Client: The target is UPF0125 protein SOFFGTOCOR_0301 from Enterobacterales: MLYMFNIKIAYAIPEKQFLLTINTAEGSTVKEAIIASGILLLRNEINLNINKVGIYNRLAKLTDILQDGDRVEIYRKLLFTPKDFFLKNLKKIKTMK

The starting antibody Fv, numbered sequentially along its heavy (H:) and light (L:) chains, is: VH: EVQLVESGPSLVKPSQTLSLTCSVTGDSSTSSYLNWIRKFPGNKLEFMGYIYGSGIFYYKPSLKSRISITRDTSKNQYFLQLNSVTAEDTATYYCARKPDVLSINDPLIVYWGQGTSVTVSS VL: DIQMTQTTSSLSASLGDGITISCRASQDIKNLLNWYQQKPDGTVKLLIYYASRLSSGVPSRFSGSGSGTDYSLTISNLEQEDIATYFCQQFVGNLWTFGGGTKLEIK

Structure prediction before any mutation:
């Protein structure tokens, strides 16, 4: 009966880090966990078609199946390409919104 | 139109398990939260928990050891079980449905059932 | 856990009056707040969602306002059908907590 996974949802911006917890059954997806956490209502800049996600510092797909104890990470929108990285180092640009 | 109807026994003896069903009609979407709420005789409302998606759930910590929320997606039915009831579990029980944030319907609108009264008494 | 406080447990008012019911959250809830009407027969109706948006079919004499930790429901031009208990409810993270309710009586 009990497929009680404890899942964490993390999202960090320069001024704040969000860490939310949900419980889920075996077979639930990364996407479902993000939705259930309520983070999308708290941070309307998050767009799952743009923001990359990961588990344990590795890129993941929204369709990936969760395992107990997974920490799903929503990465801020990628702000630069290799070219943009060069420009950032010249200007010491902080993370943009 | 979305309709929710709670059903189950109106009287349960102490130490038994309370079992309720929420039947949902007028909406075939499974992308919604199904929430259970109860109203005590003093008109205080208590959120008990929810089930969402493929089985993501939340149980209020004070109920966690006694509660189970499950569903049968083929029948669009949701179930509440509350074990080891006492007179303090006497309440009107409601189910309520909220679309998820990606729904084409307004995800902030909540639909409630009419409630079903349950008395726990010898 | 987010606590919701309605300091007024009951109100008496006359037909045609306006009233305001207050609700305070223990932390910023980012307007993730609903107001409900519970009639004497036990039925529950969503009045206001997202702090200030009027639910479909609800008369415009109902309005919601506020932000952060402080929110209000205003009912103008009271009618007999407004006899009910009014609850605020927050839903940050899809975890609900309710205020203690405010019972409205029409004298």
């Amino acid at each position: 009966m009990l497929y009680m996974f404890n899942i964490k949802i993390a999202y960090a911006i320069p001024e704040k880090q969000f860490l939310l917890t949900i419980n889920t059954a075996e077979g639930s997806t990364v996407k479902e966990a993000i939705i259930a956490s309520g983070i999308l209502l708290l941070r309307n800049e998050i767009n799952l078609n743009i923001n990359k996600v990961g588990i344990y510092n590795r890129l993941a797909k929204l369709t990936d199946i969760l395992q107990d104890g997974d920490r799903v990470e929503i990465y801020r929108k990628l702000l630069f390409t290799p070219k943009d990285f060069f420009l950032k180092n010249l200007k010491k640009i902080k993370t943009m919104k | 139109e979305v309709q929710l109807v709670e059903s189950g026994p109106s009287l349960v003896k102490p130490s038994q398990t309370l079992s309720l069903t929420c039947s949902v009609t007028g909406d075939s979407s499974t992308s919604s939260y199904l929430n259970w709420i109860r109203k005590f005789p003093g008109n205080k409302l208590e959120f008990m928990g929810y089930i969402y998606g493929s089985g993501i759930f939340y149980y209020k910590p004070s109920l966690k050891s006694r509660i189970s929320i499950t569903r049968d997606t083929s029948k669009n039915q949701y179930f509440l079980q509350l074990n080891s009831v006492t007179a303090e579990d006497t309440a009107t029980y409601y189910c309520a449905r909220k679309p998820d944030v990606l729904s084409i319907n307004d995800p902030l609108i909540v639909y409630w059932g009419q409630g079903t009264s349950v008395t726990v008494s010898s | 856990d987010i606590q919701m406080t309605q300091t007024t447990s009951s109100l008496s008012a006359s037909l045609g009056d306006g009233i305001t019911i207050s609700c305070r959250a223990s932390q910023d809830i980012k307007n993730l707040l609903n107001w409900y009407q519970q009639k004497p027969d036990g039925t529950v109706k969503l009045l206001i969602y997202y702090a200030s948006r009027l639910s479909s079919g609800v008369p415009s004499r109902f309005s919601g306002s506020g932000s952060g930790t402080d929110y209000s429901l205003t009912i103008s031009n009271l009618e007999q059908e407004d006899i009910a208990t009014y609850f605020c409810q927050q839903f940050v993270g899809n975890l609900w907590t309710f205020g203690g309710g405010t019972k409205l009586e029409i004298k």

Consultant: Structures and binding changes alike are computed here, not measured in a laboratory.

Client: Does H:Tyr33Arg + H:Gly53Asn + H:Leu102Asn + L:Leu32Tyr retain, exceed or fall short of the starting design's binding?

Consultant: It is predicted to fall short. Originally, H:Tyr33 hydrogen-bonds to the backbone of target Ile35, H:Leu102 rests against Ile35, and L:Leu32 meets target Leu42. Polar replacements may suit these greasy partners poorly, but the variant has no reliable placement to show it.

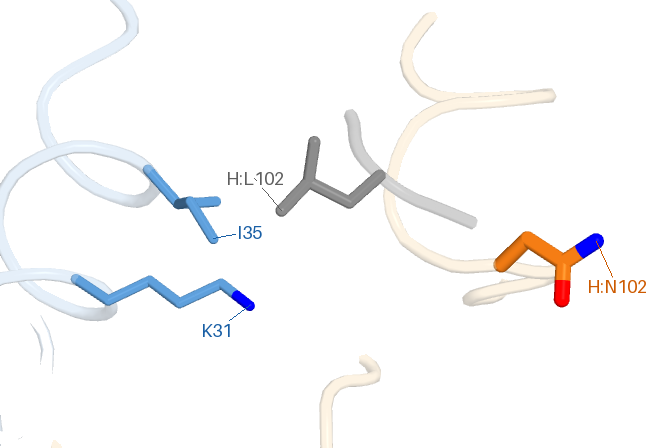
H:Leu102Asn overlaid on the earlier pose near Lys31 and Ile35, with the old side chain gray, the new orange and target residues blue. Only one of the repeated predictions is pictured each time, with dashes for its possible hydrogen bonds; a bond that most other predictions lack is treated as absent in the text.

Client: Is H:Tyr33Met + H:Tyr52Thr + H:Gly53Pro + L:Asn94Ser likely to make the binder stickier?

Consultant: No, it is predicted to be less sticky, with an uncertain pose. H:Tyr52 normally covers Glu32, Ile35 and Ala36 on a target helix, probably too much surface for threonine. L:Asn94's hydrogen bond to the Ala36 backbone may also suffer.

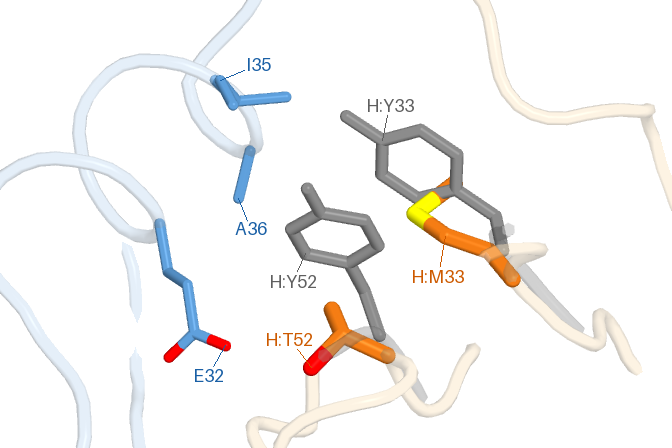
H:Tyr33Met and H:Tyr52Thr overlaid on the earlier pose, beside Glu32, Ile35 and Ala36.

Client: Does H:Leu102Asp + L:Leu32Phe bind better?

Consultant: No, predicted binding is worse. The leucines originally touch target Ile35 and Leu42, respectively. Burying a charge against isoleucine could be costly, though without a dependable pose I cannot separate that from the phenylalanine's bulk.

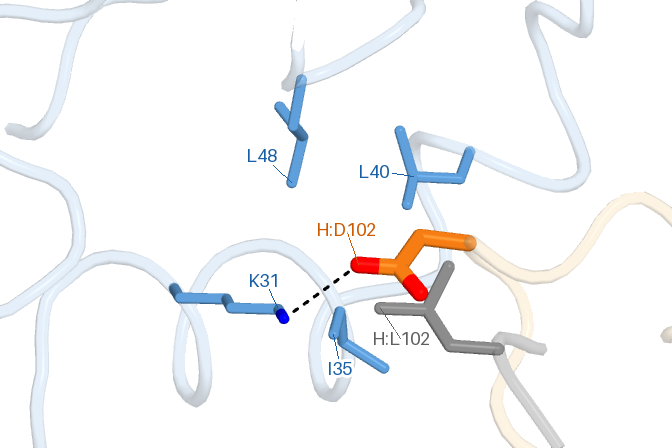
H:Leu102Asp with target Lys31, Ile35, Leu40 and Leu48.

Client: How does H:Tyr33Lys + L:Phe91Trp compare with the incumbent, still the starting design?

Consultant: It falls short in the prediction, and its position is unresolved. Flexible, charged lysine replaces a ring lying against target Ala36, plausibly a poor trade. L:Phe91 only grazes target Leu41, which says little about tryptophan there.

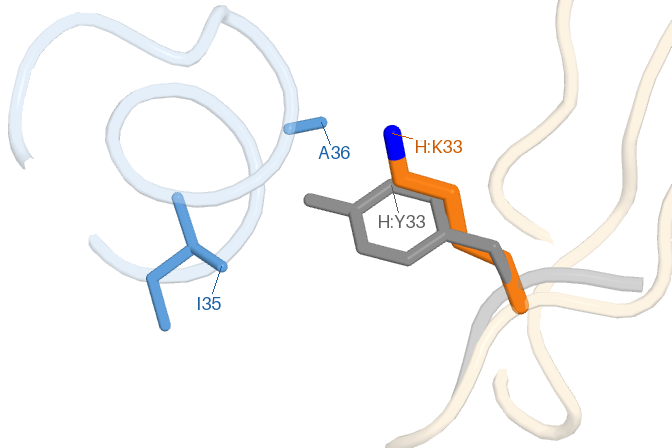
H:Tyr33Lys overlaid on the earlier pose, near Ile35 and Ala36.

Client: Would H:Gly53Arg + L:Val92Trp be stickier?

Consultant: No, less sticky in the model. H:Gly53 skims target Glu32, and L:Val92 sits against Leu42. Arginine could in principle pair with the glutamate, but no trustworthy pose emerges. Either replacement might be too large.

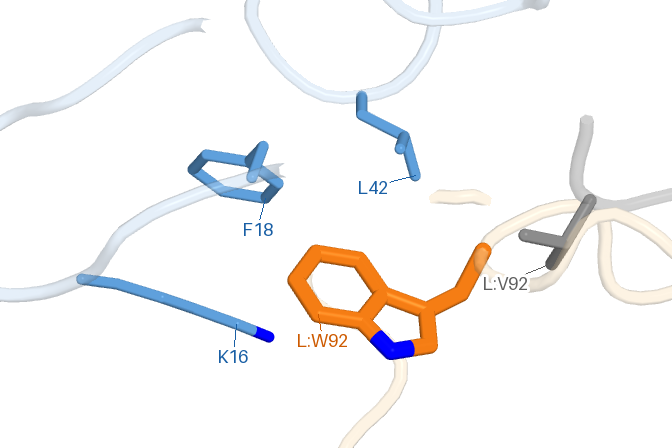
L:Val92Trp with target Lys16, Phe18 and Leu42.

Client: Quick question: does H:Tyr33Pro + H:Tyr52Asn improve binding?

Consultant: No, it is expected to bind worse. Both rings that meet target Ala36 disappear, along with the hydroxyl that bonds to Ile35. The new arrangement is uncertain, but these smaller residues probably cover the helix poorly.

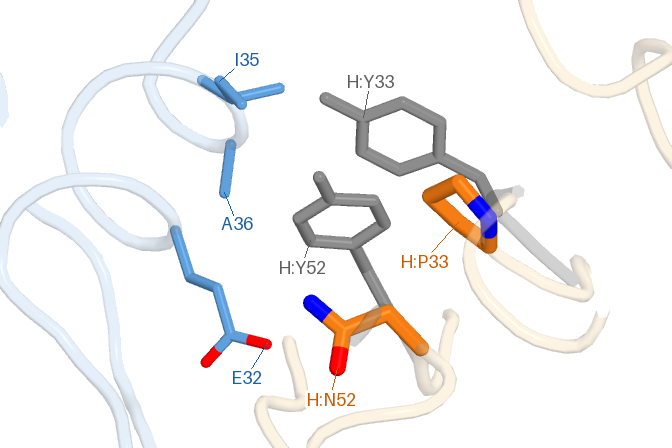
H:Tyr33Pro and H:Tyr52Asn overlaid on the earlier pose, beside Glu32, Ile35 and Ala36.

Client: Where does H:Ser29Ile + H:Val101Thr + H:Ile109Lys + L:Gly93Leu stand against the incumbent?

Consultant: It far exceeds it in predicted binding and becomes the incumbent, with all four replacements carried forward. L:Gly93 only brushes the target, whereas leucine reaches Leu20, Gly38 and Leu42, plausibly filling out a hydrophobic patch. H:101 shifts from target Ile35 and Leu40 to Leu41. Elsewhere, H:Tyr50 gains a hydrogen bond to the Ala36 backbone, and H:Ile56 reaches Ala33. H:29 and H:109 make no consistent contact before or after, and no replacement can take sole credit.

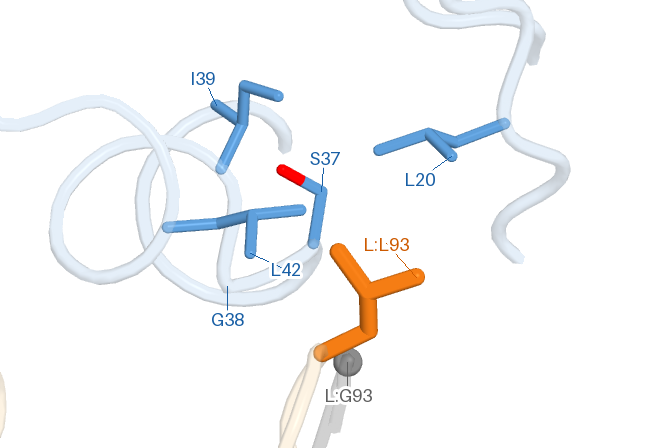
L:Gly93Leu with target Leu20, Ser37, Gly38, Ile39 and Leu42.

Client: Is H:Tyr33Arg + H:Tyr52Leu + H:Ser54Arg + H:Ile56Pro likely to add stickiness?

Consultant: No, it is predicted to be far less sticky, with no settled pose. In the incumbent, H:Ser54 hydrogen-bonds to target Ser28 and Glu32, while H:Ile56 nestles between the strand bearing Ile22 and Thr24 and the helix. Proline and bulky arginine could upset that fit just as both tyrosine rings are lost.

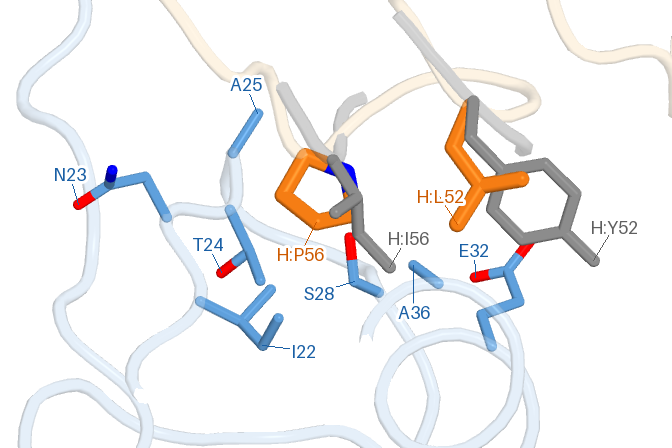
H:Ile56Pro and H:Tyr52Leu overlaid on the earlier pose, near Ile22, Thr24, Glu32 and Ala36.

Client: Does binding go up with H:Tyr52Thr + H:Thr101Tyr?

Consultant: No, computed binding drops sharply, leaving the pose in doubt. Threonine again removes the ring spanning target Glu32, Ile35 and Ala36. Tyrosine might also crowd Leu41, where the compact H:Thr101 fits.

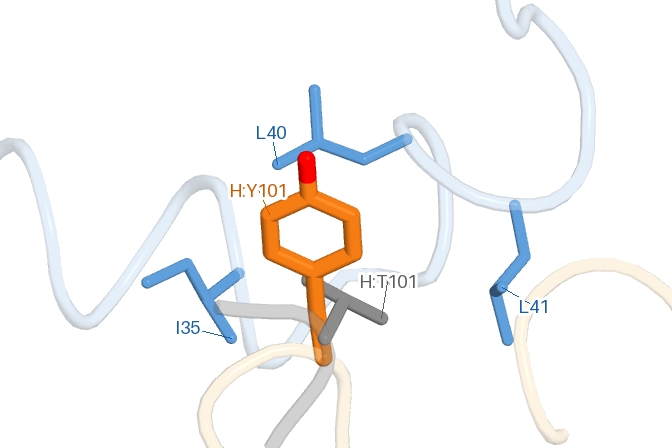
H:Thr101Tyr with target Ile35, Leu40 and Leu41.

Client: Does H:Gly53Ser + H:Gly55Ser match, beat or trail the incumbent?

Consultant: It trails far behind in predicted binding and cannot be placed reliably. H:Gly53 lies near target Glu32, and H:Gly55 makes a backbone-to-backbone hydrogen bond with Ala25. This CDR-H2 loop may need glycine's flexibility or lack of bulk at one or both positions.

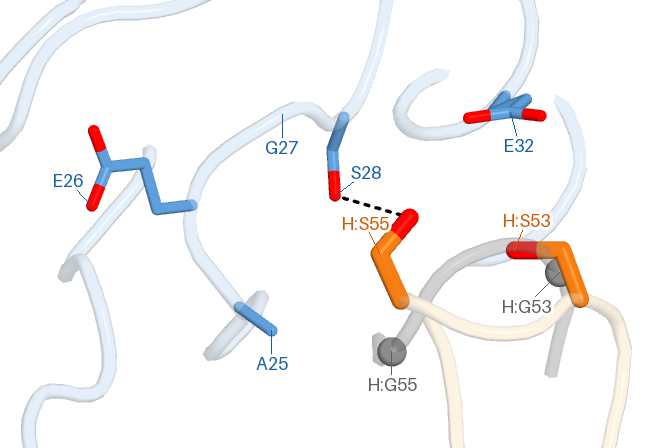
H:Gly55Ser and H:Gly53Ser with target Ala25, Glu26, Gly27, Ser28 and Glu32.

Client: Should H:Phe57Thr + L:Asn94Tyr make it stickier?

Consultant: No, much less sticky by prediction, with no clear pose. H:Phe57 lies against target Met4 and Asn23, pairing backbones with the latter. Threonine could keep that pairing but offers less surface, while tyrosine removes the amide with which L:Asn94 can bond to Ala36.

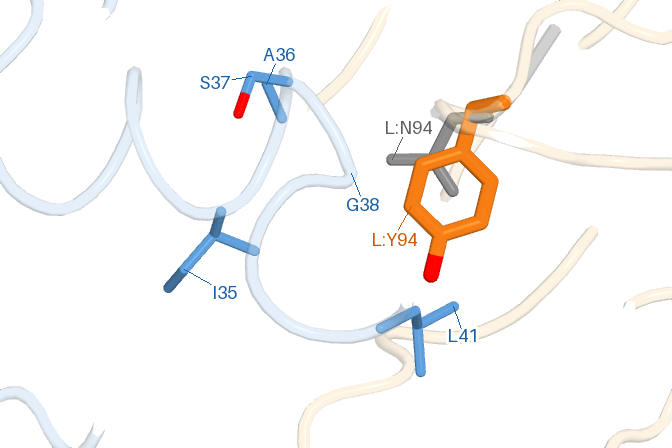
L:Asn94Tyr with target Ile35, Ala36, Ser37, Gly38 and Leu41.

Client: Is binding any better with H:Tyr33Trp + H:Tyr50Leu + H:Gly55Tyr + H:Ile56Lys?

Consultant: No, modelled binding is far worse. The replacements remove the hydroxyls that bond to the target backbone at Ile35 and Ala36, add bulk beside Ala25, and put charge into H:Ile56's largely hydrophobic seat. With the pose undetermined, any could be responsible.

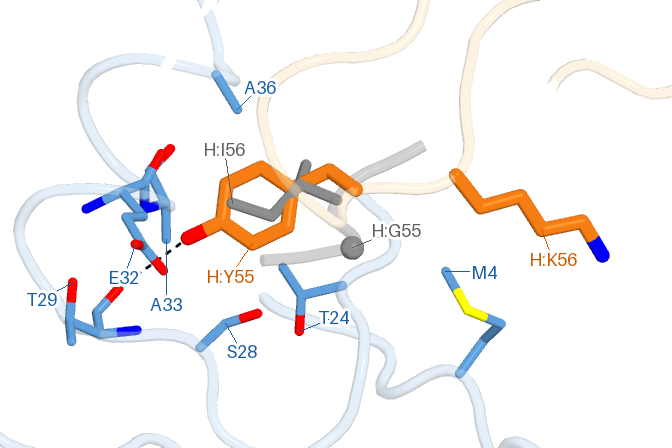
H:Gly55Tyr and H:Ile56Lys with target Met4, Thr24, Ser28, Glu32 and Ala36.

Client: Does H:Tyr33Met + H:Phe57Tyr + L:Lys30Val + L:Asn94Phe retain the incumbent's binding?

Consultant: It is predicted to fall short. H:Met33 loses tyrosine's hold on target Ile35 and Ala36, whereas H:Tyr57 keeps phenylalanine's contacts. L:Val30 removes a like charge near target Arg43 but only grazes Leu42. L:Phe94 trades the Ala36 hydrogen bond for nonpolar contact with Ala36, Gly38 and Leu41. H:Asp100 and H:Thr101 also lose their contacts, suggesting a looser grip on the helix.

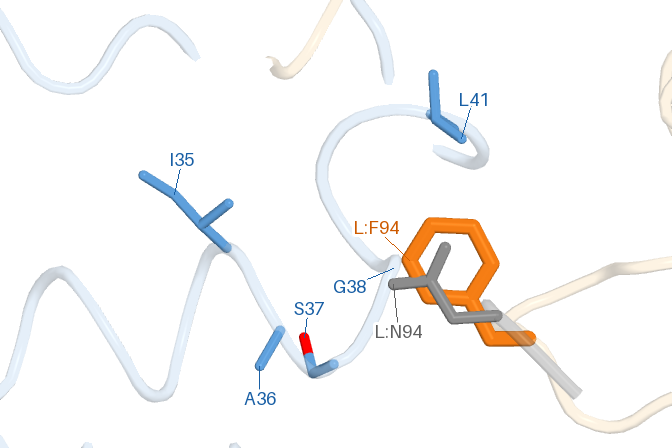
L:Asn94Phe with target Ile35, Ala36, Ser37, Gly38 and Leu41.

Client: Is H:Ser54Gln + L:Asn94Leu likely to be stickier?

Consultant: No, the prediction is less sticky. H:Gln54 gives up serine's hydrogen bonds to target Ser28 and Glu32. L:Leu94 touches Gly38 and Leu41 instead of bonding to Ala36. H:Phe57 picks up Thr24, but L:Val92 and L:Leu93 lose Leu42. The added nonpolar contact apparently cannot repay those losses.

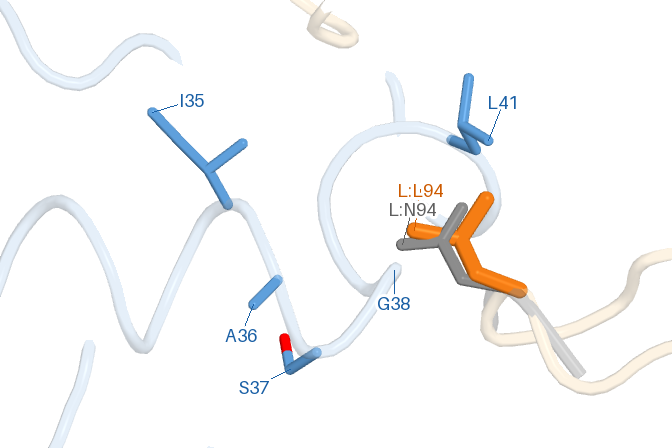
L:Asn94Leu with target Ile35, Ala36, Ser37, Gly38 and Leu41.

Client: Does H:Tyr33Phe + H:Pro99Asn bind better?

Consultant: Yes, predicted binding rises greatly, and both replacements are kept. H:Phe33 stays against target Ala36 without the hydrogen bond to Ile35, suggesting that the ring matters more than the hydroxyl. H:99 has no consistent target contact either way, though removing proline might relax CDR-H3. The backbones of H:Gly55 and H:Ile56 gain hydrogen bonds to target Thr24, which H:Phe57 now touches too. Meanwhile, H:Tyr50 loses its bond to Ala36, H:Ser54 its bond to Ser28, and L:Lys30 its contact with Leu42. The replacements' separate contributions are unknown.

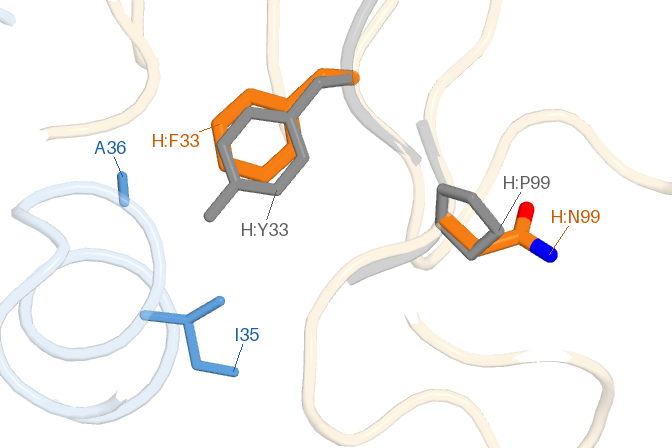
H:Tyr33Phe and H:Pro99Asn with target Ile35 and Ala36.

Client: Which design comes out best overall?

Consultant: That last variant, which has a confidently modelled interface and far better predicted binding than the start. It carries H:Ser29Ile + H:Tyr33Phe + H:Pro99Asn + H:Val101Thr + H:Ile109Lys + L:Gly93Leu: VH: EVQLVESGPSLVKPSQTLSLTCSVTGDSITSSFLNWIRKFPGNKLEFMGYIYGSGIFYYKPSLKSRISITRDTSKNQYFLQLNSVTAEDTATYYCARKNDTLSINDPLKVYWGQGTSVTVSS VL: DIQMTQTTSSLSASLGDGITISCRASQDIKNLLNWYQQKPDGTVKLLIYYASRLSSGVPSRFSGSGSGTDYSLTISNLEQEDIATYFCQQFVLNLWTFGGGTKLEIK

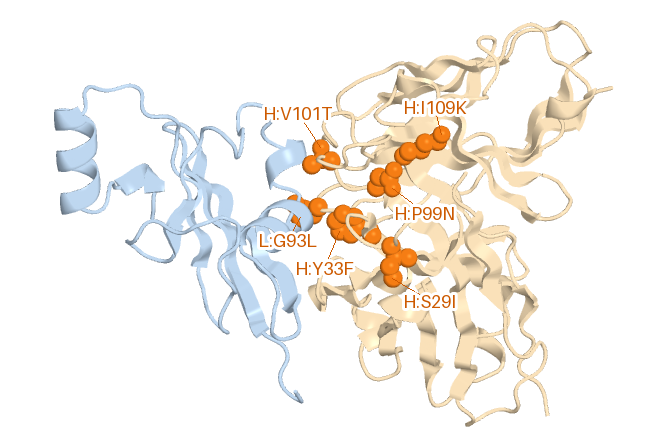
The whole final complex, with the target pale blue, the binder pale orange and side chains that differ from the start as orange spheres.

Client: What does this target want from a binder?

Consultant: The predictions favor aromatic rings at H:33 and H:52 against the target helix around Ala36, with phenylalanine at H:33 in the best design. They favor an otherwise intact CDR-H2: glycines at H:53 and H:55, a short serine at H:54 bonding to Glu32, isoleucine at H:56 between strand and helix, and a ring at H:57. That loop's backbone bonds to target Asn23, Thr24 and Ala25.

Target Leu20, Ile35, Leu40, Leu41 and Leu42 appear to want mainly nonpolar partners, supplied by leucines at H:102, H:108, L:32 and L:93, phenylalanine at L:91 and a compact threonine at H:101. At L:94, asparagine's hydrogen bonding to the target backbone seems preferable to extra hydrophobic bulk.

The predictions argue against charge at H:33, H:56 or H:102, smaller residues at H:52, and larger ones at H:53 through H:55. Every variant combines replacements, so each preference remains an inference.